The target was a TetR/AcrR family transcriptional regulator from the Terrabacteria group.

Target sequence: MPRSREENERIRRLAMDNIGTAAMECFLERGYHAVSIDEIARRAGVSKGLLYNYYQGKEGLLAEIVQTRVNEIASVMEAASSSGSPRDCLLKIIEGALDHIARNPKAYRFFLHLQTQPEEDEVLSKYSRRLNREMSRQYELQCEIFERMQAKDPKLRSLYFSSALHGLMFLMSIYPGYPVEAMKEEMIRDFC

Starting nanobody, numbered sequentially like the target: EVQLQASGGGFVQPGGSLRLSCAASGAPEGAYAMGWFRQAPGKEREFVSAISRRAETLHYYADSVKGRFTISRDNSKNTVYLQMNSLRAEDTATYYCAWLYSVFFRDEDDYWGQGTQVTVSS

Here is the predicted structure of the unmutated complex.
């Protein structure tokens, strides 16, 4: 039977995800500026023509990768903000963040690298700022949560919570066998 | 077009009060909060206070002004106020209002209004 419209869309999404993953691996290994579209296409196992059907060059691909990360953060925060108790909100933030890192630790390392690039890089700094702005929205939502918990300094509490969470995310992305579940339980005990 | 108009500065004796206003027309896309900064002669511009655009109960203060200054917002006038009480000579500065993309990080796209002078002197 010919493929359904839904099956064709699923295949397209899988191809775009594969290209995005290949791109992030290439960027992480060799640096954004040194990587070519040809290298990304080869890594992804697709033609250069197919890649151009989805993206407007290397920067267009980077823009989509960053927008996907922005949307992931926003989705976690939306799910958390719809929870009942402040404790449940924090749990959803912790779980959502760690789930994303567990699924793709190389992607997290790429975004960390992007966020630490020099401001002089005209291309990379644009997308680093986009990520930083979305992270700031996450920090402000956390302030609202801690205010509901009657924290004396919700801003400081939010920063401390995020510092701890990013520490876990960083270590689990580079340390094989990092005890993620045990560390998650410690964080829950300290904040929830 | 985005514009910020700060007003309400002046001369006041130590222990006195002033109320600054920042009237906004428009807002930069993606702007997150409105805030106040100040700059004394020969010093770097420093954070004073900010109020979240979305979470009106979230108010931020520098340690040096906590308990003395109060930030508030009137959404019907698109205006942010800074009530400054128990003023000290150290509060003498040009005060700037701004649209901020973060209350946590400075952003090169933060939008600055004109300053208003506050002078605290006997």
């Amino acid at each position: 039977m010919p493929r359904s419209r839904e099956e064709n869309e699923r295949i397209r999404r899988l191809a775009m995800d594969n290209i995005g993953t290949a791109a992030m691996e290439c960027f992480l290994e060799r640096g954004y500026h040194a990587v070519s579209i040809d290298e990304i296409a080869r890594r992804a196992g697709v033609s250069k023509g197919l890649l151009y059907n989805y993206y407007q060059g290397k920067e267009g691909l980077l823009a989509e990768i960053v927008q996907t990360r922005v949307n992931e953060i926003a989705s976690v925060m939306e799910a958390a903000s719809s929870s009942g108790s402040p404790r449940d909100c924090l749990l959803k933030i912790i779980e959502g963040a760690l789930d994303h890192i567990a699924r793709n630790p190389k992607a997290y390392r790429f975004f960390l690298h992007l966020q630490t690039q020099p401001e002089e890089d005209e291309v990379l700094s644009k997308y680093s700022r986009r990520l930083n702005r979305e992270m700031s929205r996450q920090y402000e939502l956390q302030c609202e949560i801690f205010e509901r918990m009657q924290a004396k300094d919700p801003k400081l509490r939010s920063l401390y919570f995020s510092s701890a969470l990013h520490g876990l995310m960083f270590l689990m992305s580079i340390y094989p066998g990092y005890p993620v579940e045990a560390m998650k339980e410690e964080m829950i005990r300290d904040f929830c | 077009e985005v514009q910020l108009q700060a007003s309400g500065g002046g001369f006041v004796q130590p222990g006195g009060s002033l109320r600054l206003s920042c009237a906004a027309s428009g807002a930069p896309e993606g702007a997150y909060a409105m805030g106040w900064f100040r700059q004394a002669p020969g010093k770097e511009r420093e954070f004073v206070s900010a109020i979240s655009r979305r979470a009106e109960t979230l108010h931020y203060y520098a340690d040096s002004v906590k308990g003395r200054f109060t930030i508030s917002r009137d959404n019907s006038k698109n205006t942010v106020y800074l009530q400054m009480n128990s003023l000290r000579a150290e509060d003498t500065a040009t005060y700037y209002c701004a649209w901020l993309y973060s209350v946590f990080f400075r952003d090169e796209d933060d939008y600055w209004g004109q300053g208003t002078q506050v002078t605290v002197s006997s």

All structures and binding effects here are model predictions, and experiments might show otherwise.

## Step 1: R54E

R54E reversed the charge of the binder's Arg54, a CDR2 residue with no persistent target contact. It was likely an improvement and became the running best. Glu54 formed no stable contact either, so contacts did not explain the gain, although removing a positive charge near target Arg137 may have helped.

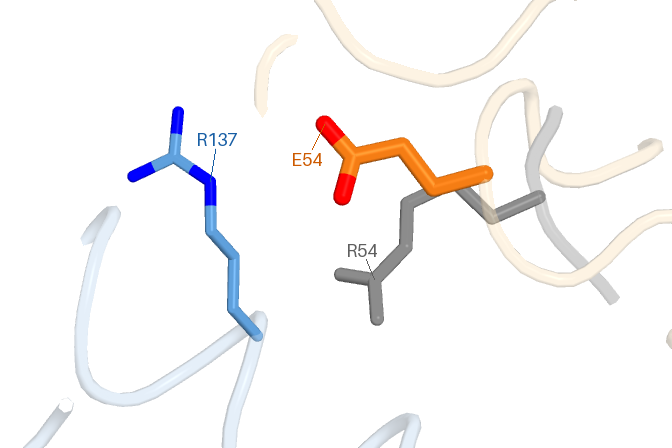
R54E beside target Arg137, with the old side chain in gray, the new one in orange and target residues in blue. These views use one predicted model apiece and draw its polar contacts as dashes; only those that persist from model to model count as bonds in the text.

## Step 2: D107V and E108D

These substitutions changed the binder's Asp107 and Glu108 in CDR3, which formed salt bridges with target Arg133 and Arg129, respectively. They were predicted to make binding much weaker and were discarded. No reliable binding pose emerged. Valine cannot pair with arginine, and aspartate has less reach than glutamate, so either could have been responsible.

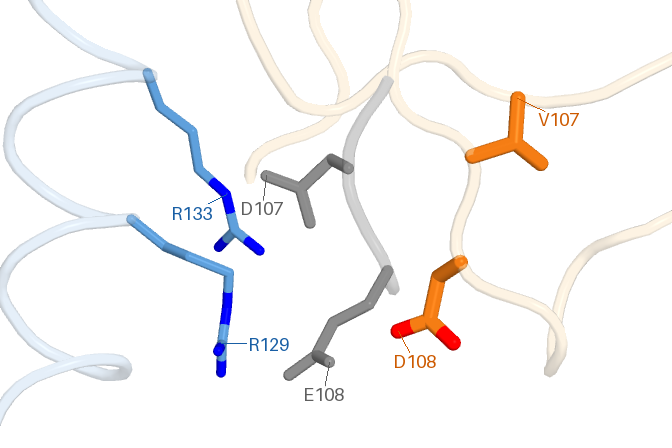
D107V and E108D overlaid on the earlier pose, with target Arg129 and Arg133.

## Step 3: L58V and D107L

L58V shortened a CDR2 side chain lying against target Glu140, Cys143 and Glu144, while D107L removed the charge paired with target Arg133. The computed verdict was strongly destabilizing for binding, and neither was kept. The variant could not be placed with confidence, plausibly because it gave up both nonpolar contact and a salt bridge.

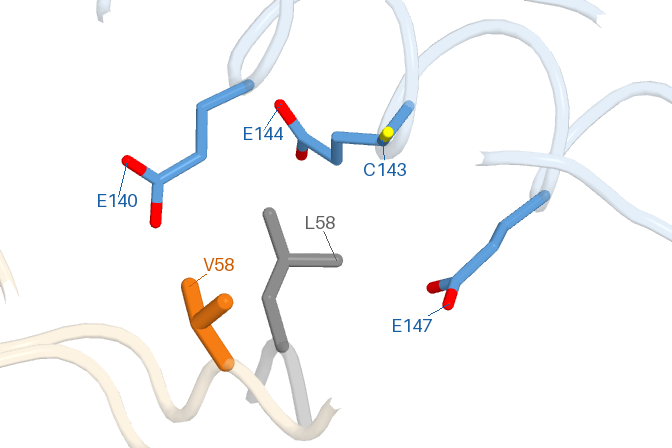
L58V overlaid on the earlier pose, with target Glu140, Cys143, Glu144 and Glu147.

## Step 4: L58H and D107Y

The same binder residues, Leu58 beside target Cys143 and Asp107 opposite target Arg133, received aromatic side chains. This was likely a major setback, and the running best stood. The pose was again uncertain. Loss of the Asp107 charge was common to steps 2 through 4, making it a plausible cause, though it was never tested alone.

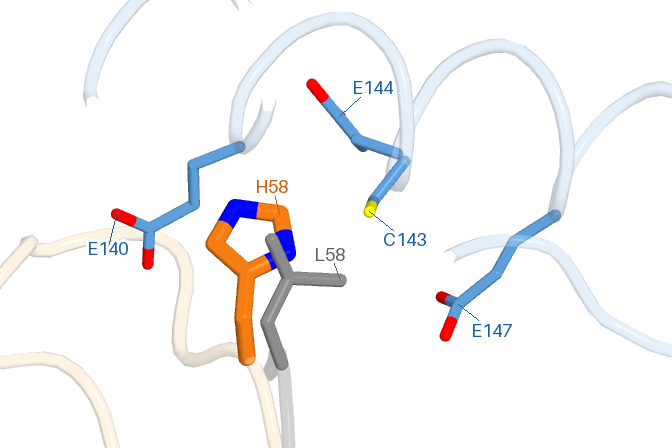
L58H overlaid on the earlier pose, with target Glu140, Cys143, Glu144 and Glu147.

## Step 5: G30N and F104R

The binder's Gly30 in CDR1 hydrogen-bonded through its backbone to target Arg137, and Phe104 in CDR3 rested against target Ser136, Tyr139, Glu140, Cys143, Lys155 and Leu159. G30N with F104R made predicted binding far weaker and was dropped. No dependable complex was obtained. Arginine probably suited the partly nonpolar site poorly, while asparagine may have restricted a backbone conformation open to glycine.

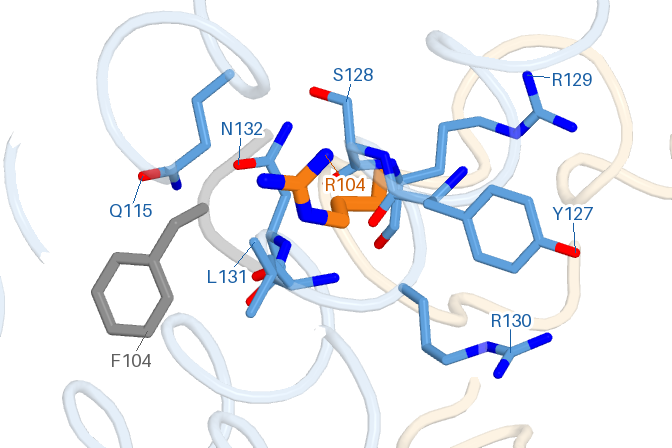
F104R overlaid on the earlier pose, with target residues including Gln115, Tyr127, Arg129 and Leu131.

## Step 6: Y101Q and D109S

Both substitutions altered CDR3 residues that engaged target Arg133, Tyr101 by packing and Asp109 by a salt bridge. The pair was computed to be highly destabilizing for binding and was rejected. The binding mode was unresolved, perhaps because the arginine lost an aromatic neighbor and a countercharge together.

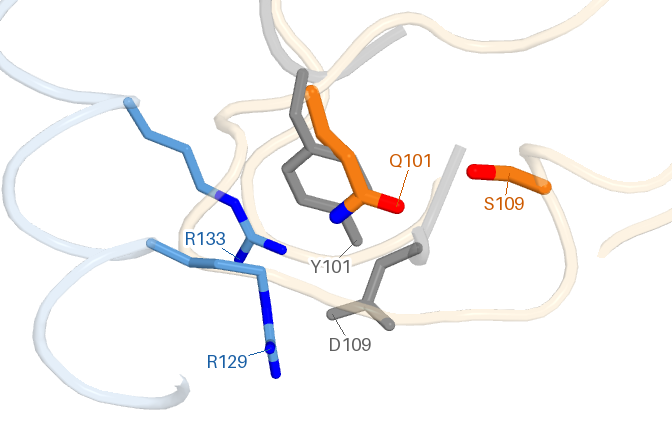
Y101Q and D109S overlaid on the earlier pose, with target Arg129 and Arg133.

## Step 7: V103P and D107L

In CDR3, Val103 made a backbone hydrogen bond to target Lys155, and Asp107 paired with target Arg133. V103P with D107L was likely a severe setback and was not retained. No trustworthy pose was found. Proline lacks an amide hydrogen and constrains the backbone, but the lost aspartate could equally have accounted for the result.

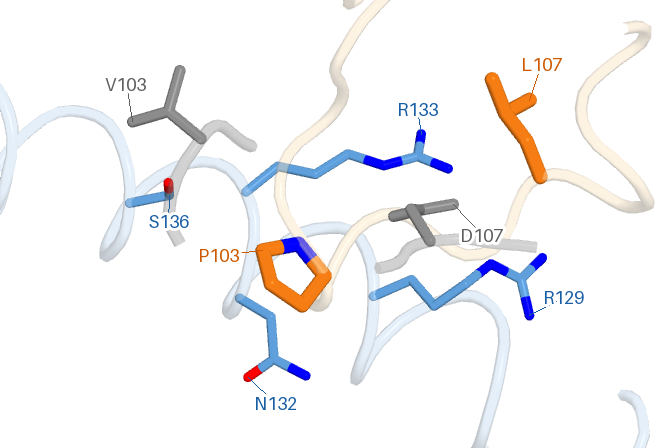
V103P and D107L overlaid on the earlier pose, with target Arg129, Asn132, Arg133 and Ser136.

## Step 8: A55H and F104Y

A55H enlarged a CDR2 residue that only grazed target Glu140, and F104Y added a hydroxyl to the ring lying among target Tyr139, Cys143, Leu159 and their neighbors. Together they were predicted to make binding stronger, and both entered the running best.

His55 packed against target Glu140 and Glu144, whereas Tyr104 retained only target Ser136, Tyr139 and Leu159. The backbone hydrogen bond to target Lys155 passed from the binder's Val103 to His59, and its Tyr60 gained a hydrogen bond to target Glu140. The added contact at position 55 may have helped, but neither substitution was isolated.

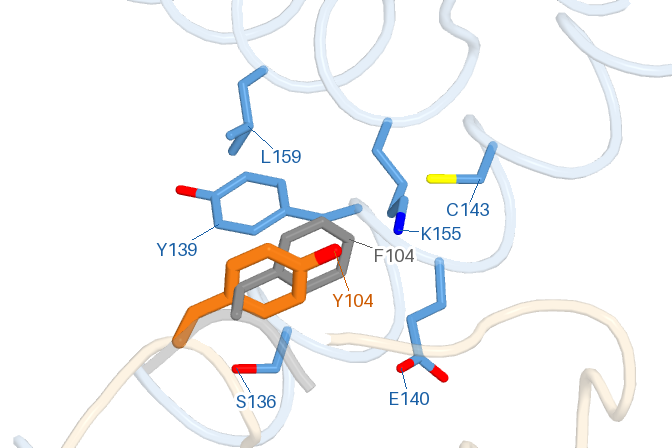
F104Y with target Ser136, Tyr139, Glu140, Cys143, Lys155 and Leu159.

## Step 9: S52F and Y104R

The binder's Ser52 in CDR2 hydrogen-bonded to target Glu140, and Tyr104 contacted target Ser136, Tyr139 and Leu159. The computed verdict on S52F with Y104R was strongly destabilizing, so the running best was unchanged. The variant had no convincing pose. Bulk in place of the serine hydroxyl, or charge in place of the ring, could each explain this.

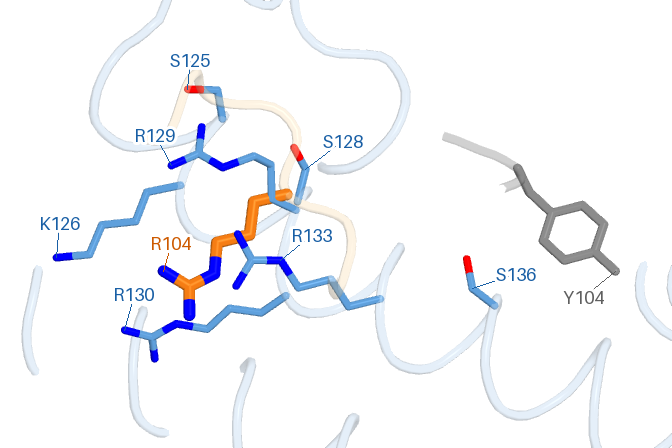
Y104R overlaid on the earlier pose, with target residues including Arg129, Arg130, Arg133 and Ser136.

## Step 10: Y104F and E108Q

Y104F removed the hydroxyl from the ring touching target Ser136, Tyr139 and Leu159, and E108Q neutralized a salt-bridge partner of target Arg129. The pair was likely an improvement and was carried forward.

Phe104 regained target Glu140, Cys143 and Lys155, while Gln108 held target Arg129 by packing and a hydrogen bond. The binder's Glu54 formed a salt bridge with target Arg137, though close to the like charge of target Glu140. Fuller packing of the ring may have contributed, and a charge at position 108 appeared dispensable.

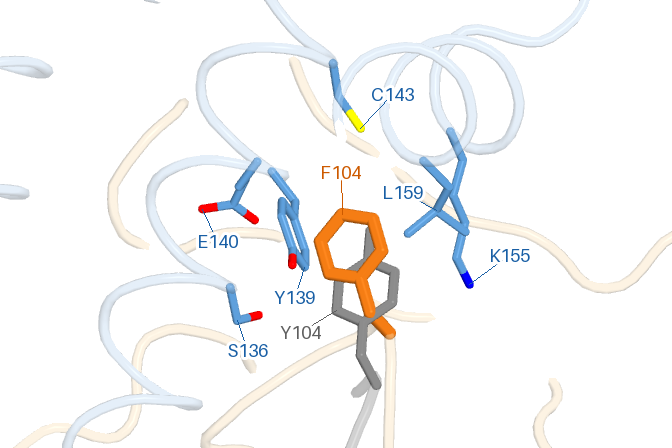
Y104F with target Ser136, Tyr139, Glu140, Cys143, Lys155 and Leu159.

## Step 11: E56K

E56K reversed the charge of a CDR2 residue with no lasting target contact. It made predicted binding weaker and was set aside. Lys56 also stayed clear of the target, so direct contacts offered no explanation, although the binder's Tyr32 lost a hydrogen bond to target Ser136.

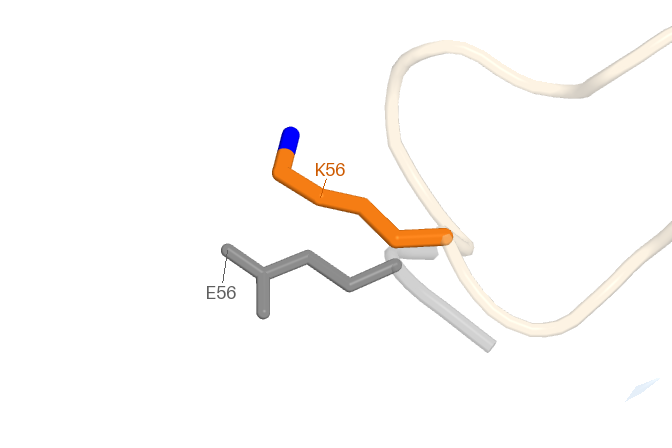
E56K, with no target residue near enough to be drawn.

## Step 12: M34L and F104Y

The binder's Met34 in CDR1 had no regular target contact, while Phe104 occupied the site around target Tyr139 and Cys143. M34L with F104Y was computed to be destabilizing for binding, and neither was adopted. Leu34 remained off the interface, and Tyr104 gave up target Glu140, Cys143 and Lys155, as in step 8. This suggested that the site preferred phenylalanine, although M34L may have acted indirectly.

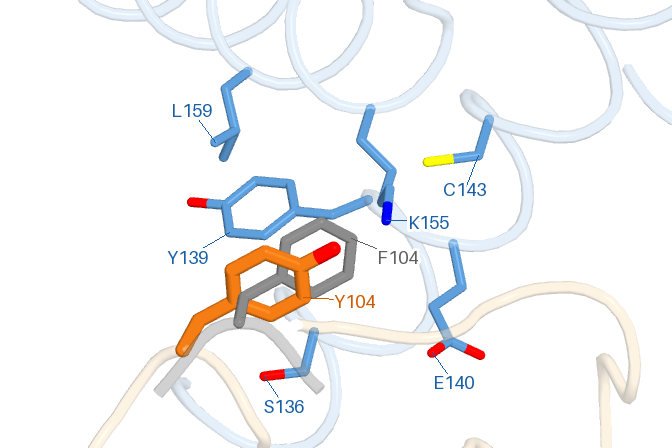
F104Y with target Ser136, Tyr139, Glu140, Cys143, Lys155 and Leu159.

## Step 13: E56K and T57S

In CDR2, Glu56 made no sustained target contact and Thr57 only brushed target Glu147. E56K with T57S was likely a wash, leaving the running best in place. Lys56 found no partner, but Ser57 hydrogen-bonded to target Glu147, which may have offset the cost of E56K seen in step 11.

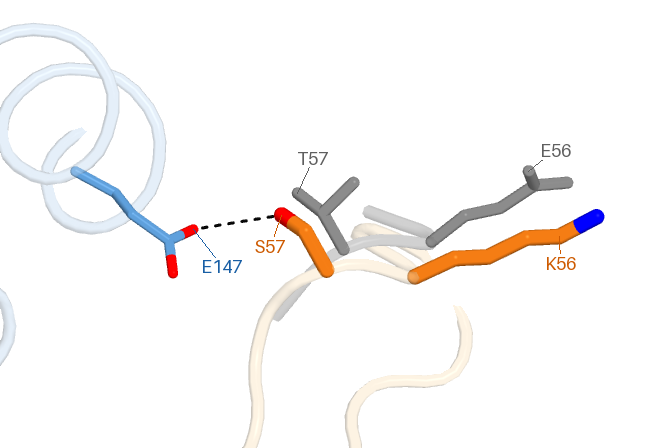
E56K and T57S with target Glu147.

## Step 14: E54L and E56K

E54L replaced the binder glutamate that paired with target Arg137 and sat near target Glu140, while E56K again changed a residue off the interface. Predicted binding was about the same, and the variant was not taken forward. Leu54 packed against target Arg137 and Glu140, and Lys56 met target Glu144 through packing and a backbone hydrogen bond. These contacts and relief of charge repulsion may have balanced the lost salt bridge.

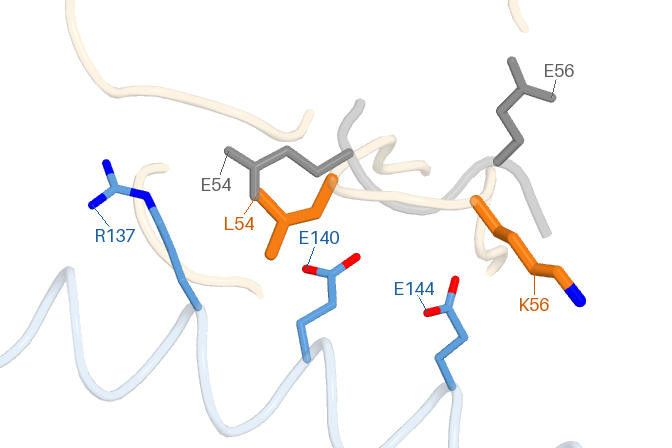
E54L and E56K with target Arg137, Glu140 and Glu144.

## Step 15: S52H and F104L

These substitutions replaced the binder's Ser52, hydrogen-bonded to target Glu140, and Phe104, seated among target Tyr139, Cys143 and Leu159. The computed verdict was markedly destabilizing, and both were discarded. His52 made no stable contact, and Leu104 reached only target Tyr139, Glu140 and Lys155. The binder's Glu54 also lost its salt bridge. Histidine was probably too large for its site, leucine too small, or both.

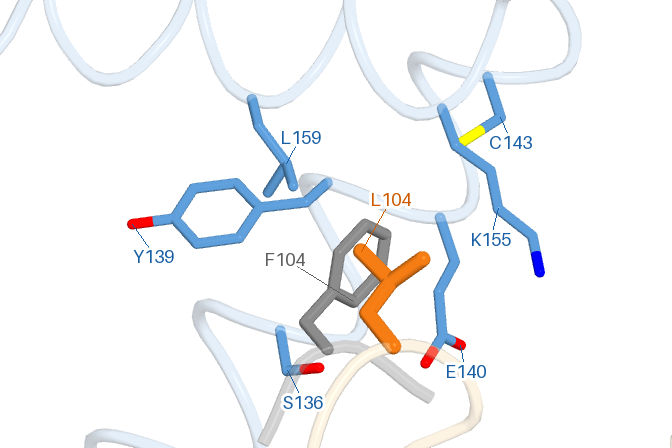
F104L with target Ser136, Tyr139, Glu140, Cys143, Lys155 and Leu159.

## Step 16: S102F

S102F replaced a CDR3 serine that hydrogen-bonded to target Ser136. It was likely a major setback and was rejected. No reliable pose remained. Because the substitution was made alone, it implicated position 102 directly, presumably through the missing hydroxyl or crowding against the target helix.

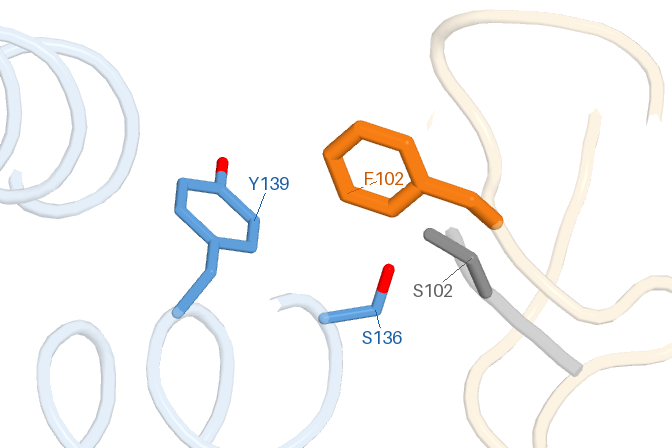
S102F with target Ser136 and Tyr139.

## Step 17: S102H and F104N

The binder's Ser102, bonded to target Ser136, was changed together with Phe104, whose ring lay against target Tyr139 and its neighbors. The pair was predicted to make binding much weaker and was not kept. The complex could not be modelled with confidence. Histidine may have crowded position 102 despite its polarity, and asparagine offered little nonpolar surface to replace the ring.

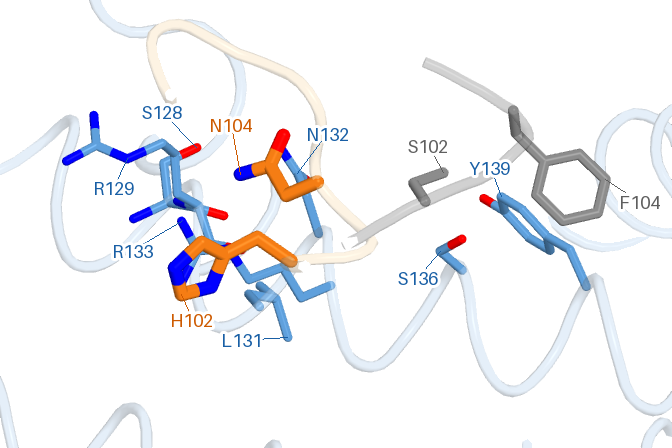
S102H and F104N overlaid on the earlier pose, with target residues including Asn132, Arg133, Ser136 and Tyr139.

## Step 18: Y32L and H55R

The binder's Tyr32 in CDR1 hydrogen-bonded to target Ser136 and packed against target Arg137 and Glu140. Its His55 contacted target Glu140 and Leu141 and hydrogen-bonded to target Glu144. Y32L with H55R was computed to be stabilizing for binding and became the running best.

Leu32 packed against target Ser136, Arg137 and Glu140. Arg55 kept the contacts with target Glu140 and Leu141 and formed a salt bridge with target Glu144. A positive charge plausibly suited this acidic patch, although its effect could not be separated from that of Y32L.

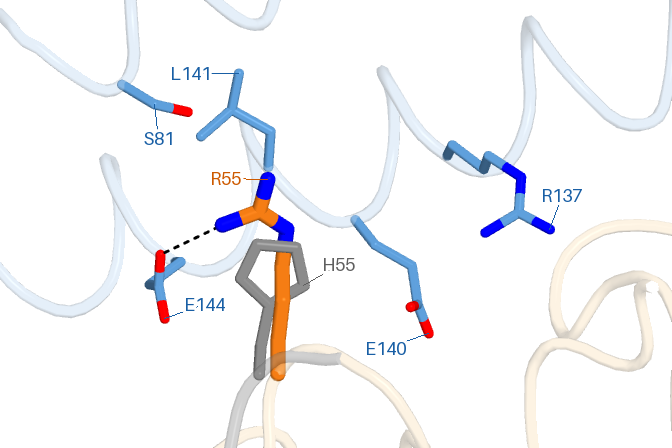
H55R with target Ser81, Arg137, Glu140, Leu141 and Glu144.

## Final design and target preferences

The design from step 18 was the best overall, with a confidently modelled interface and far better predicted binding than the start. Its net substitutions were Y32L, R54E, A55R and E108Q.

Final nanobody sequence: EVQLQASGGGFVQPGGSLRLSCAASGAPEGALAMGWFRQAPGKEREFVSAISRERETLHYYADSVKGRFTISRDNSKNTVYLQMNSLRAEDTATYYCAWLYSVFFRDQDDYWGQGTQVTVSS

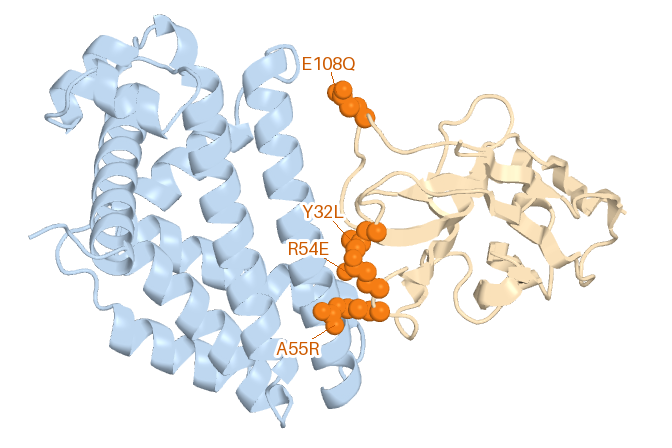
The final complex, with the target in pale blue, the binder in pale orange and side chains that differ from the start as orange spheres.

The predictions favored a binder that matched the changing chemistry along the target's helical surface. At the basic patch of target Arg129 and Arg133, they favored CDR3 aspartates at 107 and 109, with Tyr101 alongside and neutral glutamine acceptable at 108. The site around target Tyr139, Cys143 and Leu159 was best filled by phenylalanine at binder position 104, with Leu58 also covering target Cys143. Small hydroxyl side chains were preferred at binder positions 102 and 52, facing target Ser136 and Glu140. Near target Arg137, glutamate at 54 and leucine at 32 were suitable, while arginine at 55 complemented target Glu144.

The predictions argued against bulky residues at binder positions 52 and 102, nonaromatic residues at 104, loss of the aspartate at 107, and E56K on its own. Apart from S102F and E56K, these warnings rested on paired substitutions, so the share of each position remained uncertain.